Substitutions in a minibinder against a Nocardia cold-shock protein

A tryptophan sits on a strand of this Nocardia cold-shock protein, beside a group of phenylalanines ringed by lysines and arginines. An 80-residue minibinder is modelled with its first and third helices across that surface. All structures here are computed, and each statement about binding rests on scoring a predicted interface, with nothing measured.

Target sequence: MPTVHRITKRGRKNVKFGTVKWFNHEKGFGFITPDSGPDLFVRQADVHGHDALHRDQHVTFDAIDSPKGPAAQNVRSL

Starting binder: MSPAERRRLERMESRGFYLALELYDVLDQPPELPRYRRIVREGLELLREILRILRRTPGAEDAEEEFEELYRMHRAAAAD

Each round makes one substitution in the baseline, the best design so far.

Round 1 makes D28Y in the loop after helix 1, where binder Asp28 rests against target Pro67 and forms a salt bridge with target Lys68. The change is predicted to weaken binding greatly. The variant cannot be placed reliably, so its contacts are unknown, but tyrosine probably costs the charge pairing while adding awkward bulk.

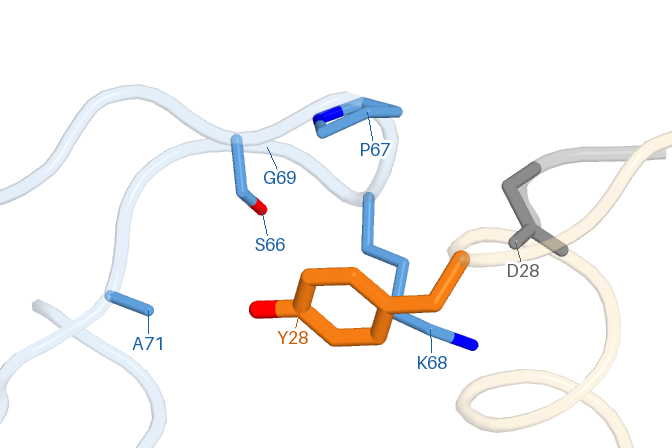
D28Y laid onto the earlier design's pose, with the old side chain gray, the new one orange and target residues, including Pro67 and Lys68, blue. In every panel, a dashed line is a polar contact in that particular model; some don't hold up in repeat predictions, and the text doesn't count them.

In round 2, D80R replaces the binder's terminal Asp80, which has no lasting contact with the target. The modelled interaction gets stronger, and D80R joins the baseline. Arg80 forms a hydrogen bond to the backbone of target Pro67, though the gain could also come from removing the aspartate.

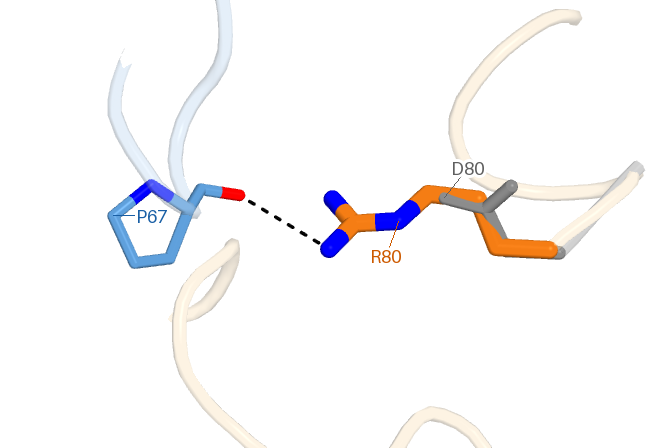
D80R beside target Pro67.

Round 3 tests Y24M in helix 1. Binder Tyr24 lies against target Phe41, Arg43 and Lys68, with a backbone hydrogen bond to that lysine. The variant is a far poorer predicted binder. No dependable arrangement of the complex emerges, which suggests that a flexible chain cannot stand in for a broad, flat ring here.

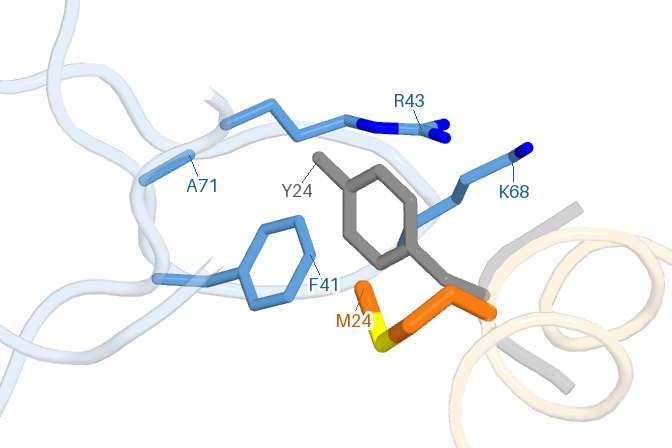
Y24M with target Phe41, Arg43, Lys68 and Ala71.

Y24F, in round 4, takes only the hydroxyl from the same tyrosine beside target Phe41, Arg43 and Lys68. This is predicted to diminish binding. Phenylalanine keeps the tyrosine's contacts, but binder Asp28 loses its salt bridge to target Lys68, so the cost may be indirect.

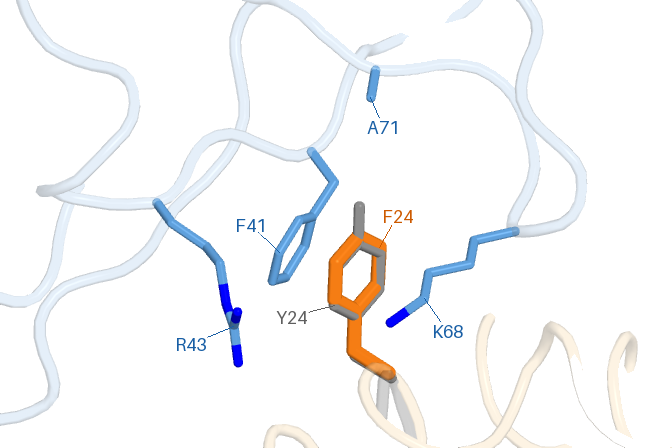
Y24F among target Phe41, Arg43, Lys68 and Ala71.

Round 5 introduces L27F at the end of helix 1, where binder Leu27 leans on target Lys68. The design is predicted to bind much more weakly. Its position on the target becomes uncertain; a rigid ring may fit poorly where leucine meets the lysine's hydrocarbon stem.

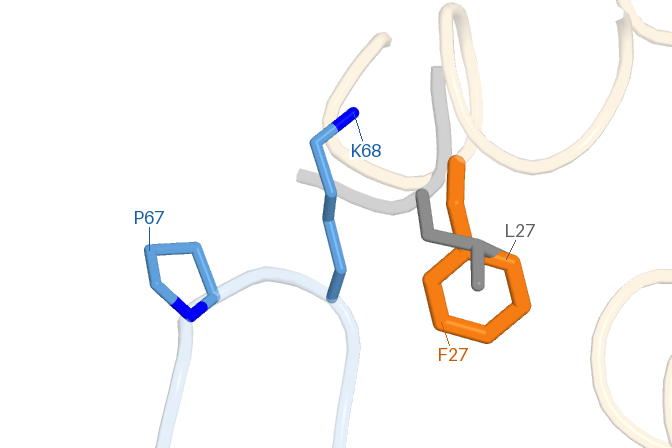
L27F near target Pro67 and Lys68.

Round 6 moves to helix 3 with E69I. Binder Glu69 forms a salt bridge with target Lys21, touches Phe31 and hydrogen-bonds to Trp22, but lies near the target's similarly charged Asp39. Predicted binding is about the same, and Glu69 stays. Isoleucine contacts target Lys21, Trp22 and Phe31, while binder Glu65 picks up a salt bridge to that lysine. Nonpolar contact and relief from repulsion may offset the lost polar bonds.

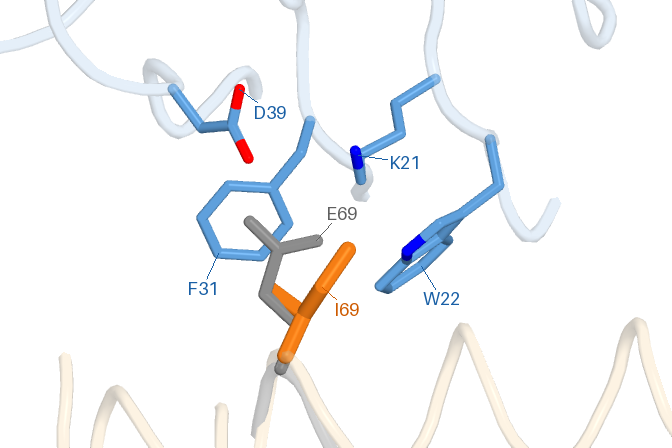
E69I with target Lys21, Trp22, Phe31 and Asp39.

In round 7, Y24W changes the binder tyrosine that meets target Phe41, Arg43 and Lys68. It is predicted to strengthen binding and is carried forward. Trp24 keeps the contacts with target Phe41 and Lys68, backbone hydrogen bond included, and exchanges Arg43 for Ala71. Set against methionine and phenylalanine, this suggests that the spot suits a large aromatic with long reach.

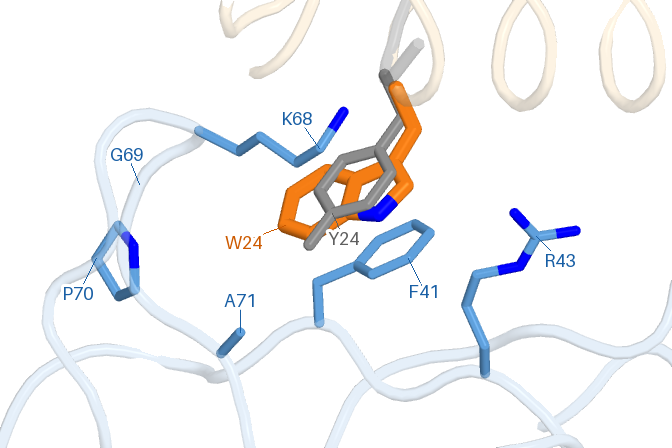
Y24W with target Phe41, Arg43 and Lys68 through Ala71.

Round 8 places L21E in helix 1, where binder Leu21 covers target Phe29 and Lys27. The modelled interaction gets far weaker. Glutamate only grazes those residues and target Arg43. Binder Ser14 and Glu69 also lose their hydrogen bonds, and binder Ala20 leaves target Phe29. A charge that prefers water probably sits badly over the aromatic ring and unsettles both helices.

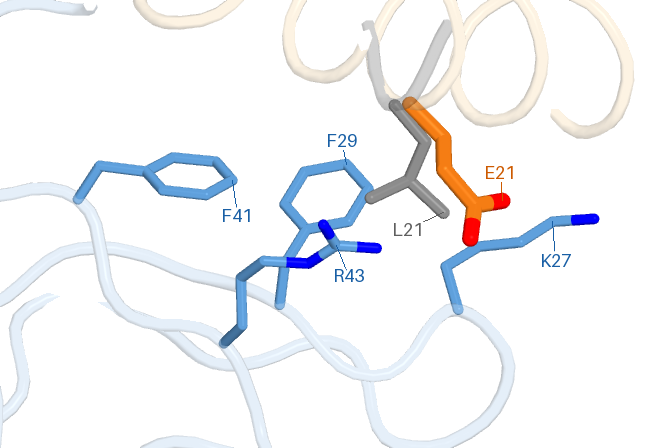
L21E with target Lys27, Phe29, Phe41 and Arg43.

Round 9 tries E69T on the binder glutamate that contacts target Lys21, Trp22 and Phe31 near Asp39. The result is a better predicted binder and becomes the baseline. Thr69 hydrogen-bonds to target Lys21 and Trp22 and nestles against Trp22 and Phe31. Like isoleucine it removes the charge near Asp39, but it also supplies polar bonds, which may explain the difference.

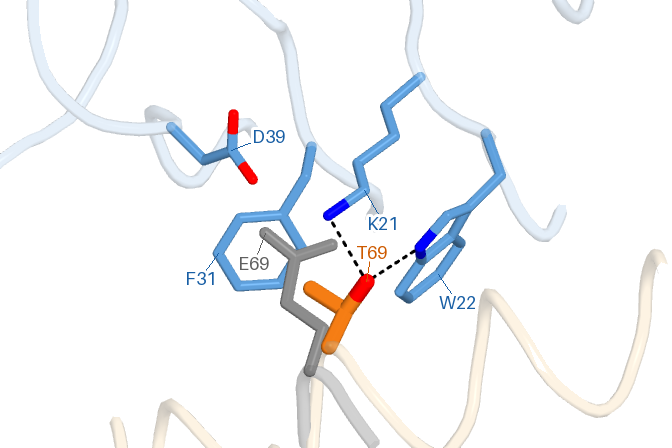
E69T beside target Lys21, Trp22, Phe31 and Asp39.

F17W follows in round 10. Binder Phe17, in helix 1, sits among target Trp22, Asn24, Lys27 and Phe29. This substitution is predicted to diminish binding sharply. Tryptophan touches the same residues, yet binder Ser14 loses its hydrogen bond to target Lys27, binder Ala20 its contact with Phe29, and binder Glu66 its salt bridge to Arg55. The larger ring may wedge the surfaces apart.

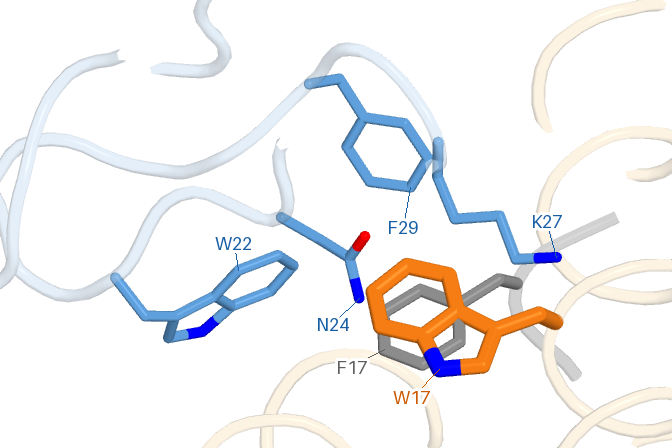
F17W among target Trp22, Asn24, Lys27 and Phe29.

Round 11 makes D62E in helix 3, where binder Asp62 touches target Arg55 and pairs with its charge. Predicted binding hardly moves, so the baseline stands. Glutamate makes the same contacts, presumably because the flexible arginine accommodates either length of acid.

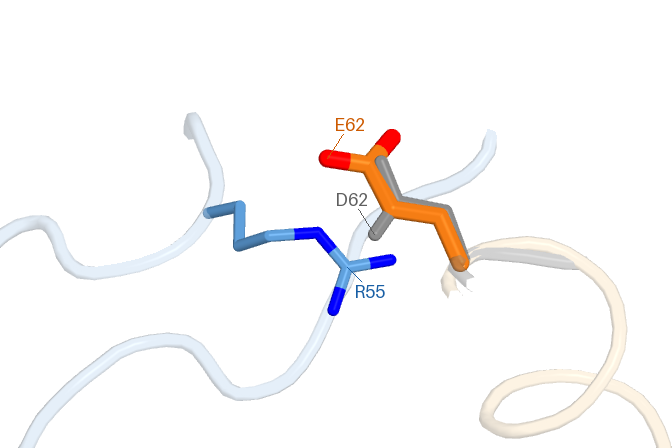
D62E next to target Arg55.

In round 12, S14D alters binder Ser14 in helix 1, a hydrogen-bond partner of target Lys27. The modelled interaction holds level, and serine is retained. Aspartate forms a salt bridge with the lysine but also approaches target Glu26, so attraction and repulsion may cancel.

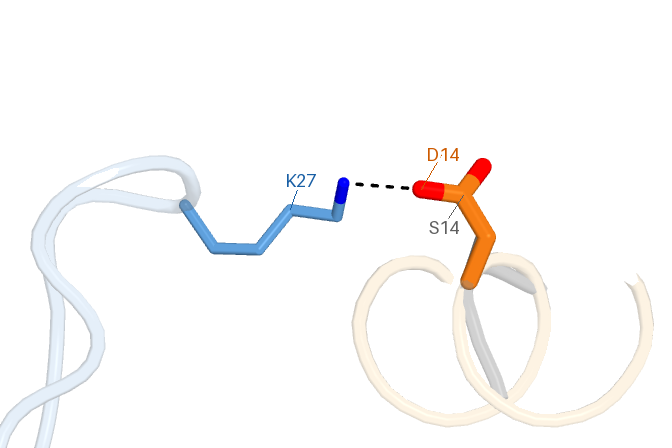
S14D beside target Lys27.

Round 13 tests E66T in helix 3. Binder Glu66 lies against target Trp22 and forms a salt bridge with target Arg55. The variant is a comparable predicted binder and is not kept. Threonine still touches the tryptophan and hydrogen-bonds to the arginine, while binder Asp62 adds a backbone hydrogen bond there. These bonds plausibly cover for the missing charge.

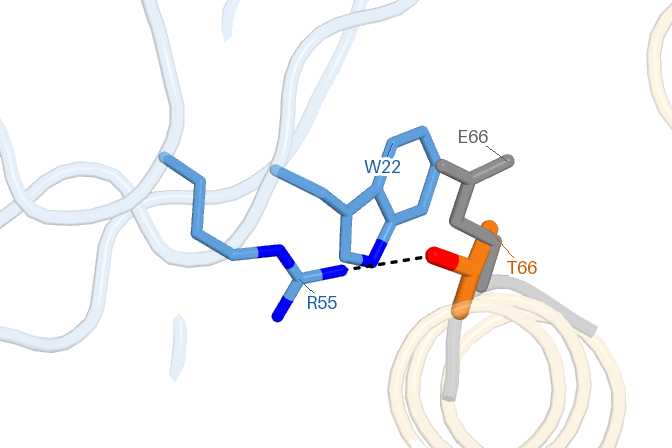
E66T with target Trp22 and Arg55.

R80S, in round 14, replaces binder Arg80, which in the current baseline hydrogen-bonds to the backbone of target Lys68. Predicted binding is essentially unchanged, and arginine stays. Serine makes no consistent contact, so the gain in round 2 may owe more to losing aspartate than to any bond from arginine.

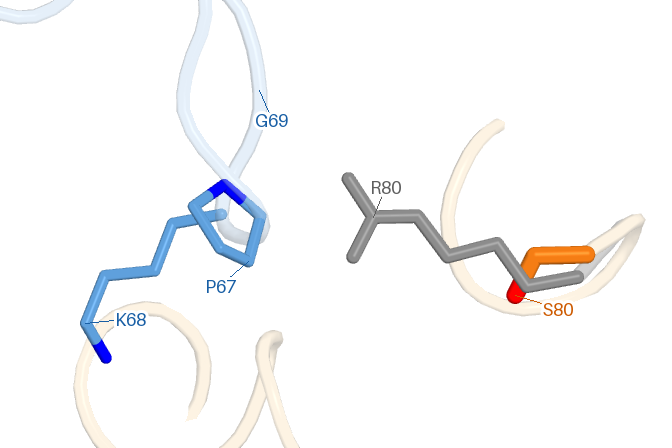
R80S near target Pro67, Lys68 and Gly69.

Round 15 reverses a helix 3 charge with R72E, where binder Arg72 lies near the likewise positive target Lys21. Modelled binding stays much the same, as does the choice of baseline. Glutamate finds no regular partner, suggesting that this position is too exposed to water for its charge to count.

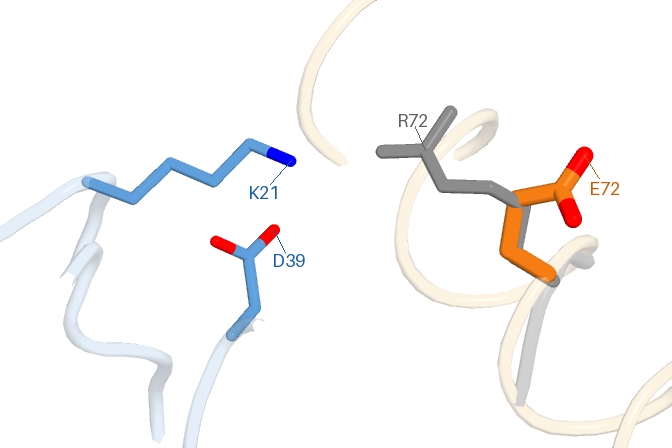
R72E with target Lys21 and Asp39.

Round 16 applies L27Y to the binder leucine resting on target Lys68. The design is predicted to bind more weakly. Tyrosine still touches the lysine, while binder Arg80 loses its hydrogen bond to that residue's backbone. Since R80S gives up that bond harmlessly, a poor fit for rings at position 27 is the likelier cause, consistent with L27F.

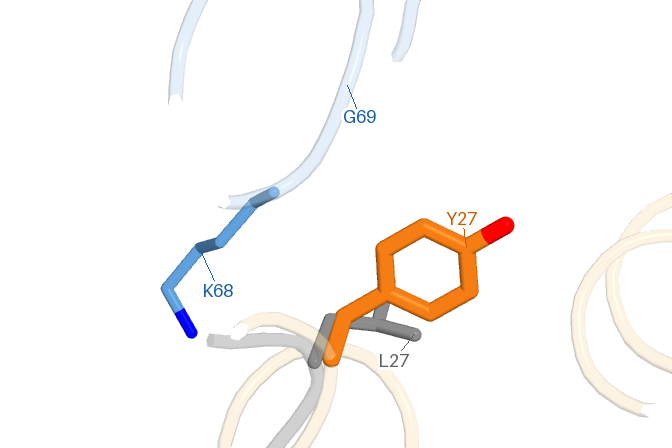
L27Y beside target Lys68 and Gly69.

In round 17, E65L replaces binder Glu65 of helix 3, which touches target Lys21 and pairs with target Arg55. Predicted affinity is similar, and glutamate remains. Leucine meets target Lys21 and Trp22, while binder Asp62 and Glu66 lose some of their hold on Arg55. New nonpolar contact seems to balance the lost charge pairing.

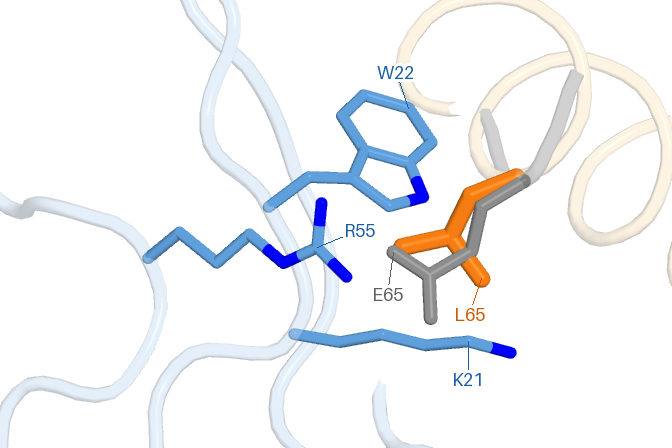
E65L with target Lys21, Trp22 and Arg55.

Round 18 makes F17L at the binder phenylalanine surrounded by target Trp22, Asn24, Lys27 and Phe29. The variant is predicted to bind about as tightly, leaving Phe17 in place. Leucine no longer reaches Trp22 but keeps the other partners. Together with F17W, this implies that the position tolerates a smaller hydrophobic group much more readily than a larger one.

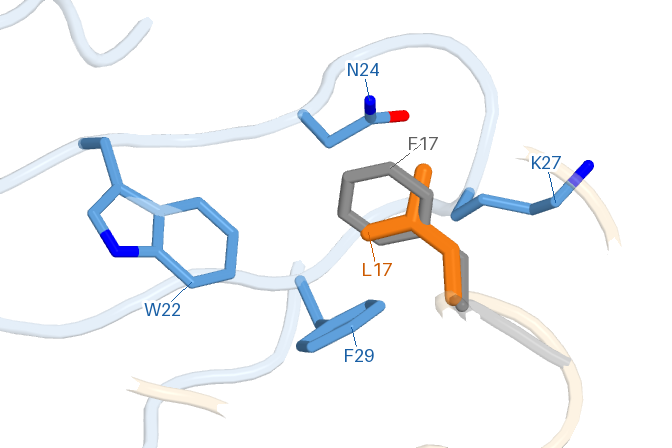
F17L among target Trp22, Asn24, Lys27 and Phe29.

Round 19 puts L70S in helix 3, where binder Leu70 presses against target Trp22 and Phe29. It is predicted to weaken binding severely. Serine holds no stable contact, binder Phe17 and Ala20 part from target Trp22 and Phe29 respectively, and binder Asp25 loses its backbone hydrogen bond to target Lys68. The small polar side chain probably leaves a hollow in the hydrophobic centre.

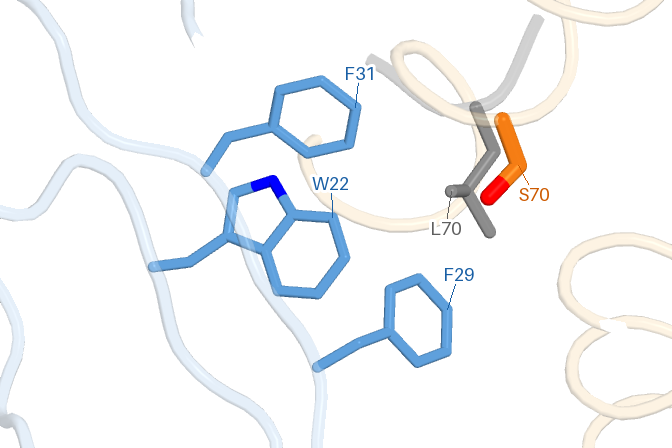
L70S with target Trp22, Phe29 and Phe31.

The best design overall comes from round 9 and carries D80R, Y24W and E69T. It is a far better predicted binder than the start, and its interface is modelled with confidence.

Final binder: MSPAERRRLERMESRGFYLALELWDVLDQPPELPRYRRIVREGLELLREILRILRRTPGAEDAEEEFETLYRMHRAAAAR

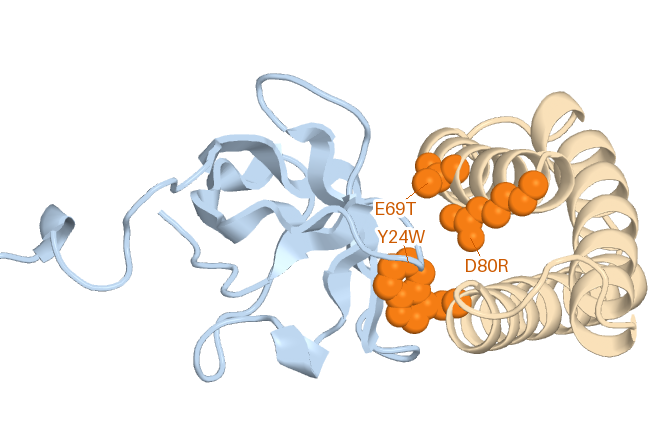
The whole final complex, with the target pale blue, the binder pale orange and side chains that differ from the start as orange spheres.

The predictions favor a binder that covers target Trp22 and Phe29 with well-fitted hydrophobic side chains: leucine at binder positions 21 and 70, and phenylalanine or leucine at 17. Position 24 does best with tryptophan, spanning target Phe41, Lys68 and Ala71, while binder Leu27 and Asp28 give that lysine a nonpolar neighbor and an opposite charge. At 69, the preference is for a small, neutral hydrogen-bonding residue such as threonine. Binder positions 14, 62, 65, 66 and 72 accept the alternatives tried, and 80 takes arginine or serine over aspartate. The changes to avoid, on these predictions, are polar or charged residues at 21 and 70, extra bulk at 17, smaller side chains at 24, and aromatic rings at 27 or 28.